The starting design is a 122-residue nanobody that sits against a bacterial DNA-binding transcriptional regulator of the MarR family, with CDR1 and CDR2 on a helical surface and CDR3 on an adjoining loop.

Target sequence: MREEQDRAEHRLLGSDLAADPAFLLARARAVTSGAANARLAPLDLKVRSLSVLWLAGQDLEPTQRELSEFLGLDPSQVVALVDELQRRGLVERRPDERDRRSRIIVATAGGRELLEQGLTAVREAGDVSFANLTDRERKTLAELLTKVAFG

Starting nanobody: QVQLQESGGGLVQPGGSLRLSCAASGFNVENRVMSWVRQAPGEGREWVSAIMSLWDVEYYADSVKGRFTIARDNVKNTLYLLMDSLKSDDTAVYYCARAPIRKGRLIGRQIWGQGTQVTVSS

Folding the sequences together gives this model.
């Protein structure tokens, strides 16, 4: 099974698509997200829900609008993610002192404990997913991706 | 209980080197943005360097770039600042901190150590 899949991938690697940077970004995201989600599954988390918990646990006081804009998710997706985390007792919505019409998302003590486990899981997944890169290559990749994502 | 404890400060001649350490407890340094910040007598705090949680991407203030190196040891749960080519202008109390950063500033909720004195004097 794996040898047949490896042979098919080898044949298609000669395609123009295999060299396209946009395709490479999409494939790398799919592979790395899959590995991270597999390690997050025992925590009943996925990369998206961990990302919300992560931002809520950094004491940045994010609003749901800020989460939507930063994560590139529709407002309804953010509401659903926050609702689930709140139902689990991992985050709370609190009044935003900067704008009384908005709410900030803050991790609970339990949310911060689970966040530590989730961050360890993501780091372990990353150790495998990026194993073919040297430390210098990883740093360069992070810099280049930052320019593309936020530049 | 989250705590940070700096050590390794001291008196050094210009051109000398020091290594500062910051032992962390109650959290994993590898999972957080960690910074060094310094404060010279009579001045405000100046952010010096930060290391990001994943992949250890490093950032430095222009005043120390090329002379200082931030690092961490995840087994010892310890943050380091390796300081080379020290100048009298580097004289300050050096703090390690856990906090998000933006545009060279610590933001949000911040956890600080007590600081360690570095004195560069001929």

Numbering runs sequentially along each chain, not by an antibody scheme. CDR1 faces target E116, L119 and R123, CDR2 reaches a patch around target F130 and L141, and CDR3 rests on target D59 and L60. All structures here are computed models, and all binding outcomes are predictions drawn from them, not measurements. Each variant is made from and compared with the incumbent, the best design so far.

W55N replaces the CDR2 tryptophan that lies against target F130, R138, L141 and A142. Within the binder, this change leaves predicted affinity about the same, and the starting design stays. Asparagine reaches only target A142, and the contacts do not explain why the lost packing costs so little.

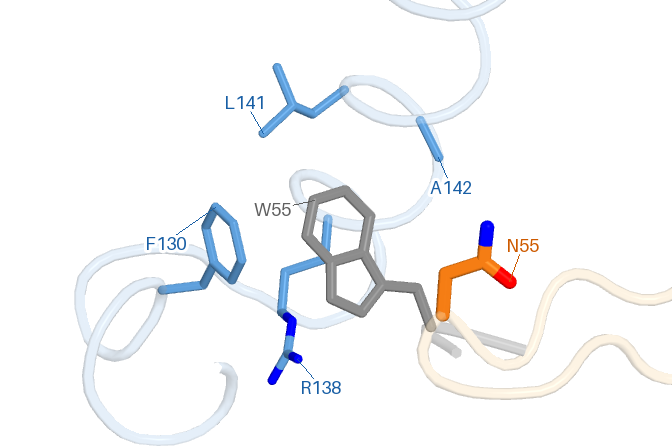
W55N beside target F130, R138, L141 and A142, with the old side chain gray, the new one orange and target residues blue. These views use one predicted model apiece and draw its polar contacts as dashes; the text goes by what most predictions agree on, which may be fewer bonds.

D56G removes a CDR2 aspartate that has no stable target contact. The predicted effect is strongly favorable for binding, and this variant becomes the incumbent. Glycine only grazes target K139, while binder R109 gains a backbone hydrogen bond with target Q58. Added backbone freedom or the loss of a charge may let the binder settle better.

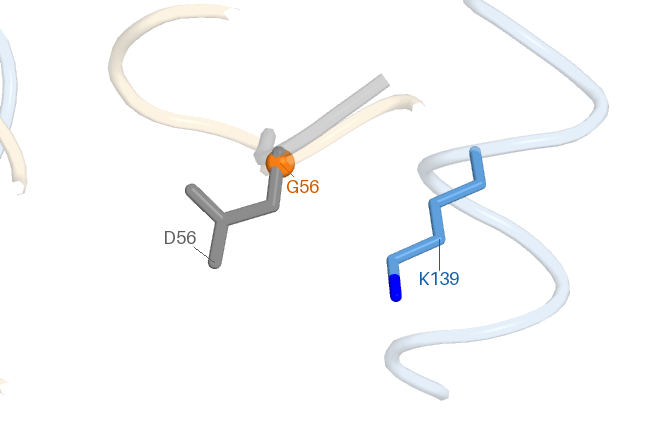
D56G beside target K139.

N31L alters a CDR1 asparagine that hydrogen-bonds to target E116 and T120 and leans on L119. For the binder carrying it, modeled association is favored over the incumbent, and the substitution is kept. Leucine lies across target L119, T120 and R123, suggesting that the nonpolar parts of these side chains reward packing more than hydrogen bonding.

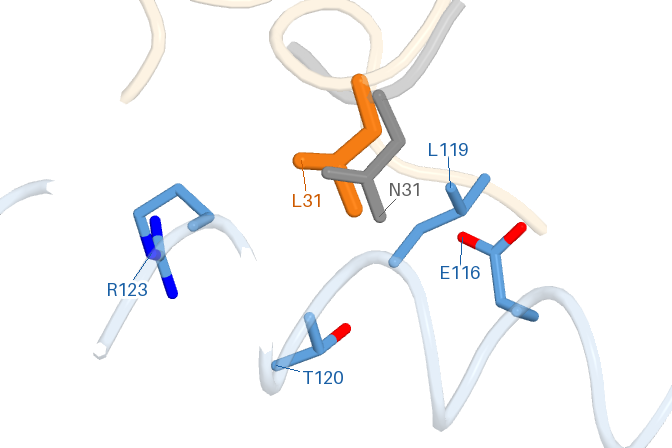
N31L beside target E116, L119, T120 and R123.

P100Y and R109A change CDR3 together. The proline touches target Q58; the arginine makes a backbone hydrogen bond with that residue, forms a salt bridge with target D59 and lies against the like-charged target R112. This form is predicted to grip far less tightly and is dropped. Tyrosine bonds to the backbone of target Q58 and contacts L60, but alanine makes no lasting contact, and binder I107 leaves target L60. Losing the arginine is a plausible cause, although neither substitution is isolated.

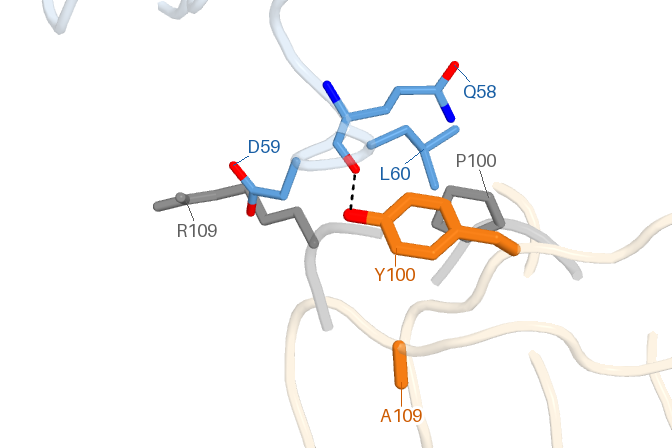
P100Y and R109A beside target Q58, D59 and L60, with the old binder laid onto the new pose.

W55S exchanges the tryptophan covering target F130, R138, L141 and A142 for serine. The change decreases predicted affinity, so tryptophan stays. Serine merely brushes target K139 and A142. Lost nonpolar packing may be responsible, but the tolerance of asparagine in the starting design suggests that the cost depends on the replacement or the surrounding sequence.

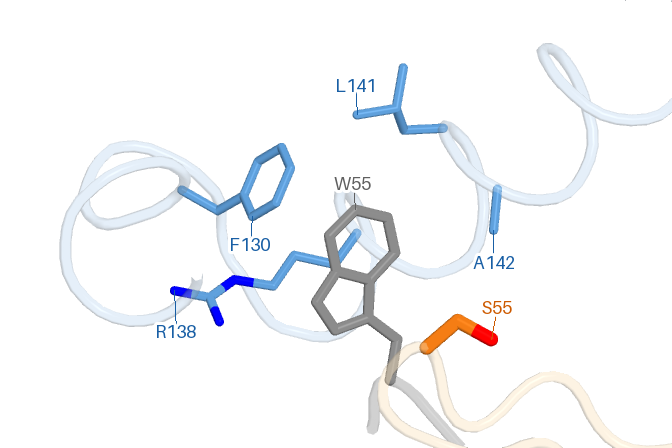
W55S beside target F130, R138, L141 and A142.

N28T and R32Y alter two CDR1 residues that engage target E116, through a backbone hydrogen bond and a salt bridge respectively. Their joint computed effect is favorable, and both are carried forward. Threonine keeps the backbone bond, while tyrosine hydrogen-bonds to and rests against target E116. Binder L31 shifts from target T120 and R123 toward E116. The ring may fit this helix better than arginine does, but the credit cannot be divided.

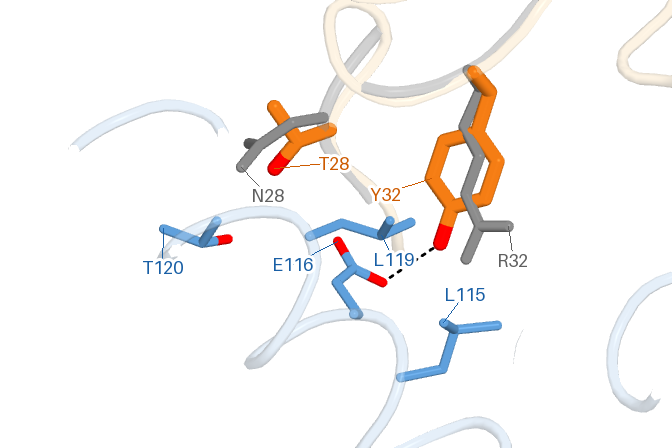
N28T and R32Y beside target L115, E116, L119 and T120.

G108Q adds a side chain to a CDR3 glycine that skims target Q58, D59 and L60. Predicted association is heavily disfavored relative to the incumbent, which stands. Glutamine bonds to the backbone of target D59 and touches L60, but binder R109 loses its hold on target Q58 and its salt bridge with D59. The added bulk appears to displace a more valuable neighbor.

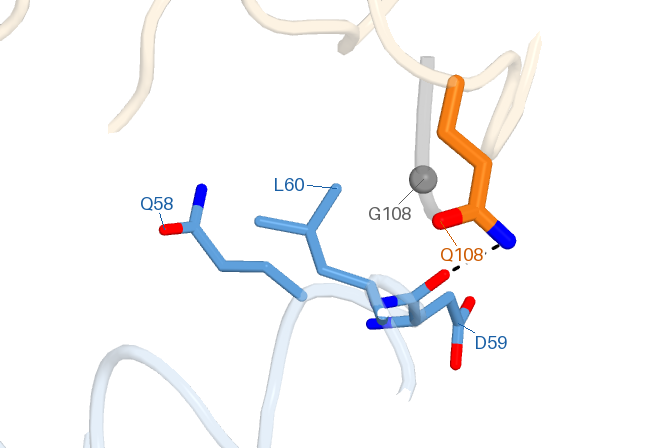
G108Q beside target Q58, D59 and L60.

F27D replaces a CDR1 phenylalanine in marginal contact with target E116. This form is expected to grip far less tightly and is discarded. No reliable bound arrangement emerges, so new contacts cannot be assigned. The ring may support the shape of CDR1, which a charged residue would do poorly.

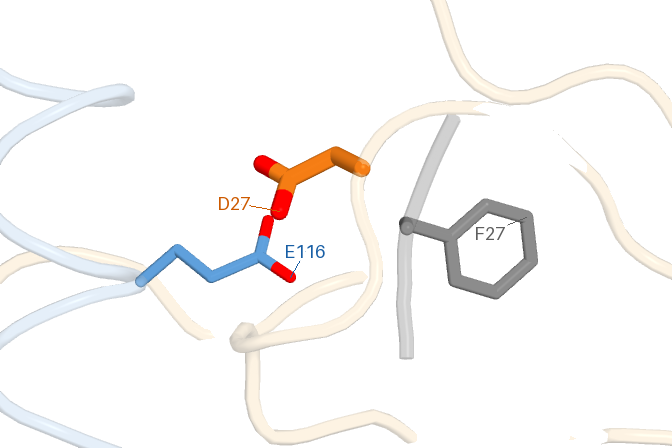
F27D beside target E116, with the variant laid onto the earlier design's pose.

W55E puts an acid in place of the tryptophan on target F130, R138, L141 and A142. The change lowers modeled affinity and is not kept. Glutamate contacts only target R138, forming a salt bridge, and binder L31 regains target T120 and R123. These gains apparently fall short of replacing the ring's broad coverage in this background.

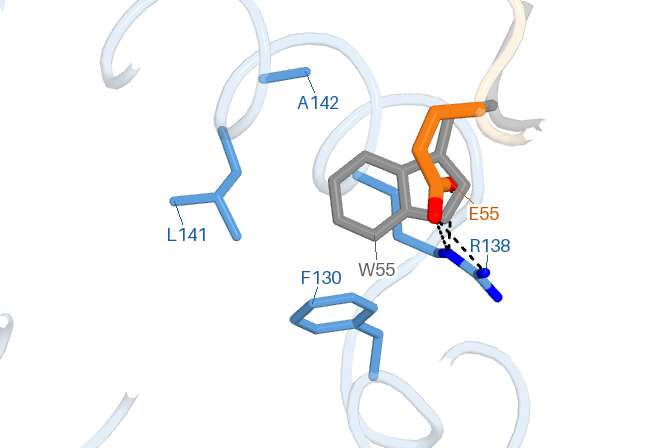
W55E beside target F130, R138, L141 and A142.

V33T changes a CDR1 valine with no persistent target contact. The predicted effect is favorable, making this variant the incumbent. Threonine also stays clear of the target, but binder L31 recovers its packing against target T120 and R123. The benefit is probably indirect, with a similarly shaped but more polar residue adjusting the loop.

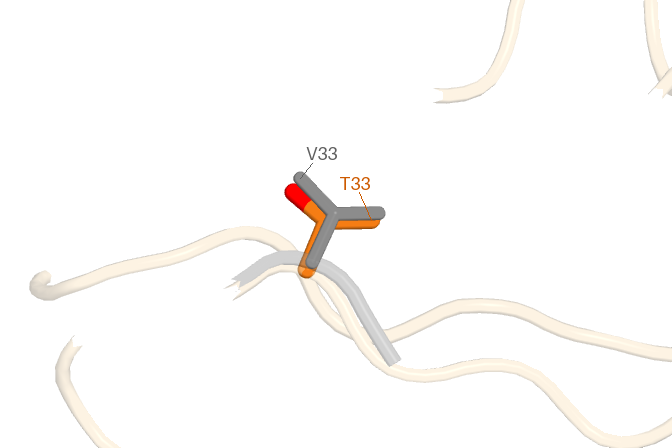
V33T, with no target residue near enough to be drawn.

G108L places leucine where glycine lightly meets target Q58, D59 and L60. Computed association is strongly disfavored, and glycine is retained. Leucine finds no stable partner. Although binder L54 picks up target W54, binder T28 loses its bond to target E116, and binder L31 leaves target T120 and R123. Since polar and nonpolar replacements both fare badly, the position likely needs glycine's small size or flexibility.

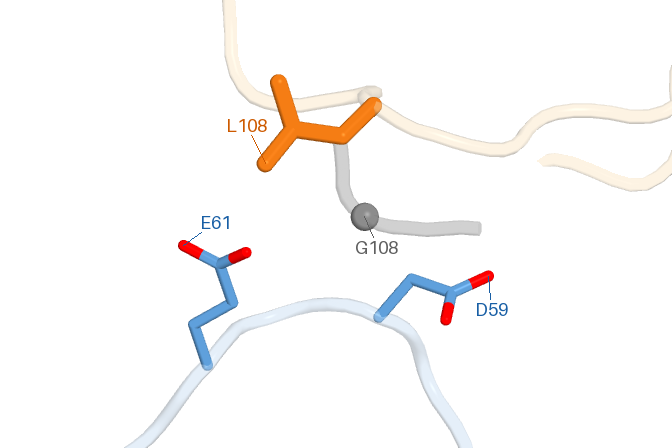
G108L beside target D59 and E61, with the old binder laid onto the new pose.

F27K and E30W replace the phenylalanine grazing target E116 and the CDR1 glutamate salt-bridged to target R123. This form is predicted to hold less tightly, so the incumbent remains. Lysine pairs with target E116, and tryptophan covers target T120 and R123, which binder L31 vacates. The original salt bridge and the backbone bond from binder T28 disappear. Tryptophan may crowd the leucine, or the loop may miss its phenylalanine.

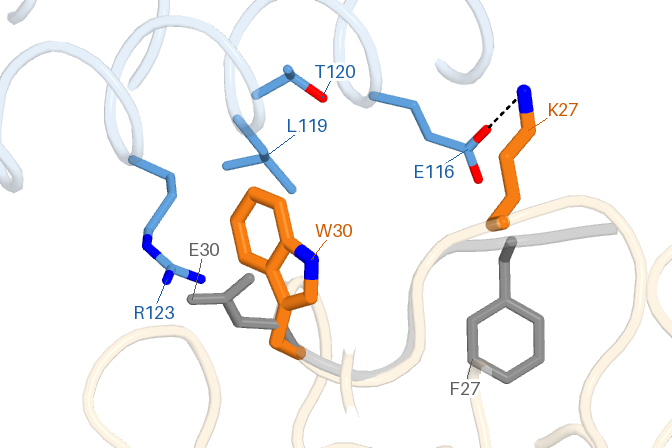
F27K and E30W beside target E116, L119, T120 and R123.

L31F and W55N change both the leucine on target L119, T120 and R123 and the tryptophan on target F130, R138, L141 and A142. Together they sharply decrease predicted affinity, and neither is kept. Phenylalanine sits on target E116, L119 and T120, binder Y32 loses its contacts, and asparagine has no steady partner. New contacts elsewhere, including a salt bridge from binder R98 to target D59, do not compensate. Disturbing both packing sites at once may explain the large loss.

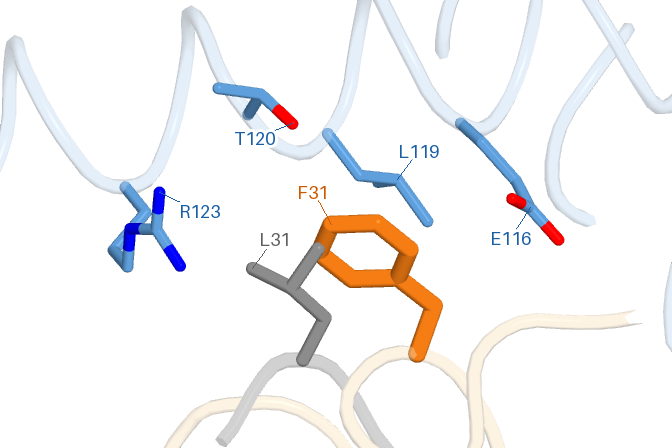
L31F beside target E116, L119, T120 and R123.

Y32N removes the tyrosine that hydrogen-bonds to target E116 and lies against it and L119. The computed effect is roughly neutral, and the incumbent is unchanged. Asparagine makes no lasting contact, while binder T28 gains a hydrogen bond to target E116. That bond may compensate, or the earlier gain from N28T with R32Y may owe little to the ring itself.

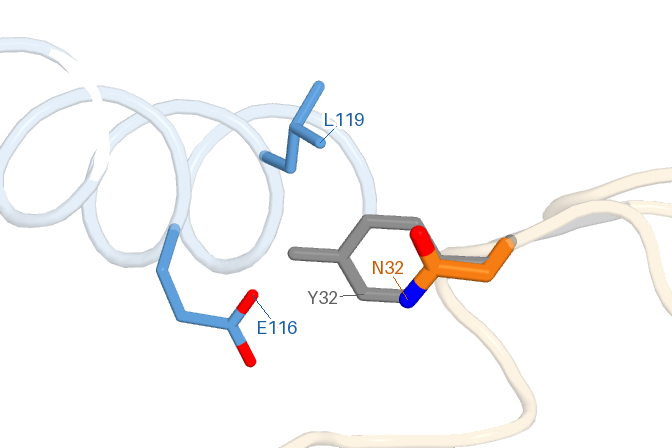
Y32N beside target E116 and L119.

L31K and R109Y replace the leucine on target L119, T120 and R123 and the arginine on target Q58, D59 and R112. For the binder carrying both, predicted association is greatly disfavored, and the pair is dropped. Lysine forms a salt bridge with target E116 and hydrogen bonds to its backbone and to T120. Tyrosine only rests on target D59, without arginine's salt bridge or backbone bond. Both variants lacking binder R109 fare very poorly, which suggests its importance without isolating it.

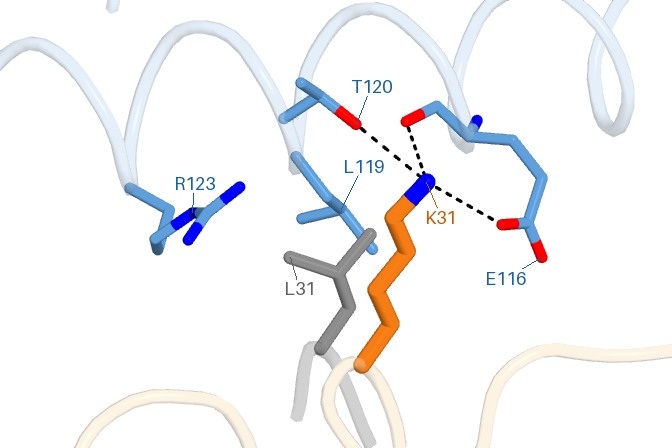
L31K beside target E116, L119, T120 and R123.

L31H substitutes histidine for the leucine spanning target L119, T120 and R123. This form grips less tightly in the model, so leucine stays. Histidine hydrogen-bonds to target E116 and T120 but gives up R123, while binder T28 loses its backbone bond and binder Y32 leaves target L119. As with asparagine, polar bonds here seem worth less than aliphatic packing.

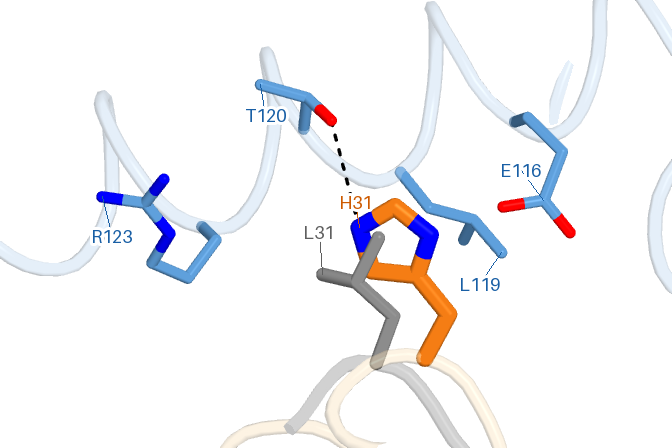
L31H beside target E116, L119, T120 and R123.

The best design overall carries N28T, N31L, R32Y, V33T and D56G. It is predicted to bind far better than the start, with a confidently modeled interface.

Final nanobody: QVQLQESGGGLVQPGGSLRLSCAASGFTVELYTMSWVRQAPGEGREWVSAIMSLWGVEYYADSVKGRFTIARDNVKNTLYLLMDSLKSDDTAVYYCARAPIRKGRLIGRQIWGQGTQVTVSS

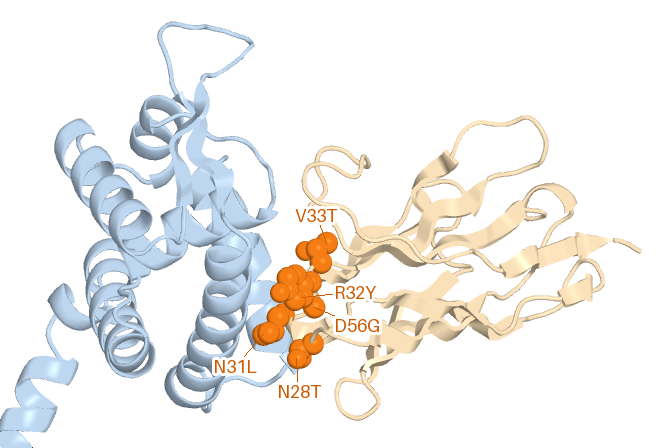
The final complex, with the target pale blue, the binder pale orange and side chains that differ from the start as orange spheres.

The predictions favor a binder that holds three parts of this target. In CDR1, they favor leucine at 31 against target L119, T120 and R123, flanked by glutamate at 30 pairing with target R123 and a backbone bond from 28 to target E116. Phenylalanine at 27 and threonine at 33 appear to help indirectly, and 32 accepts tyrosine or asparagine. In CDR2, they favor tryptophan at 55 on the patch around target F130 and L141, followed by glycine at 56, with binder V57 against target K139 and E143 and binder E58 paired with target K139. In CDR3, they favor keeping nonpolar P100 and I107 on target L60, glycine at 108, and probably arginine at 109 for target Q58 and D59. They disfavor bulk at binder position 108, charge at 27, polar residues at 31, and serine or glutamate at 55, even where the replacement offers a new hydrogen bond or salt bridge.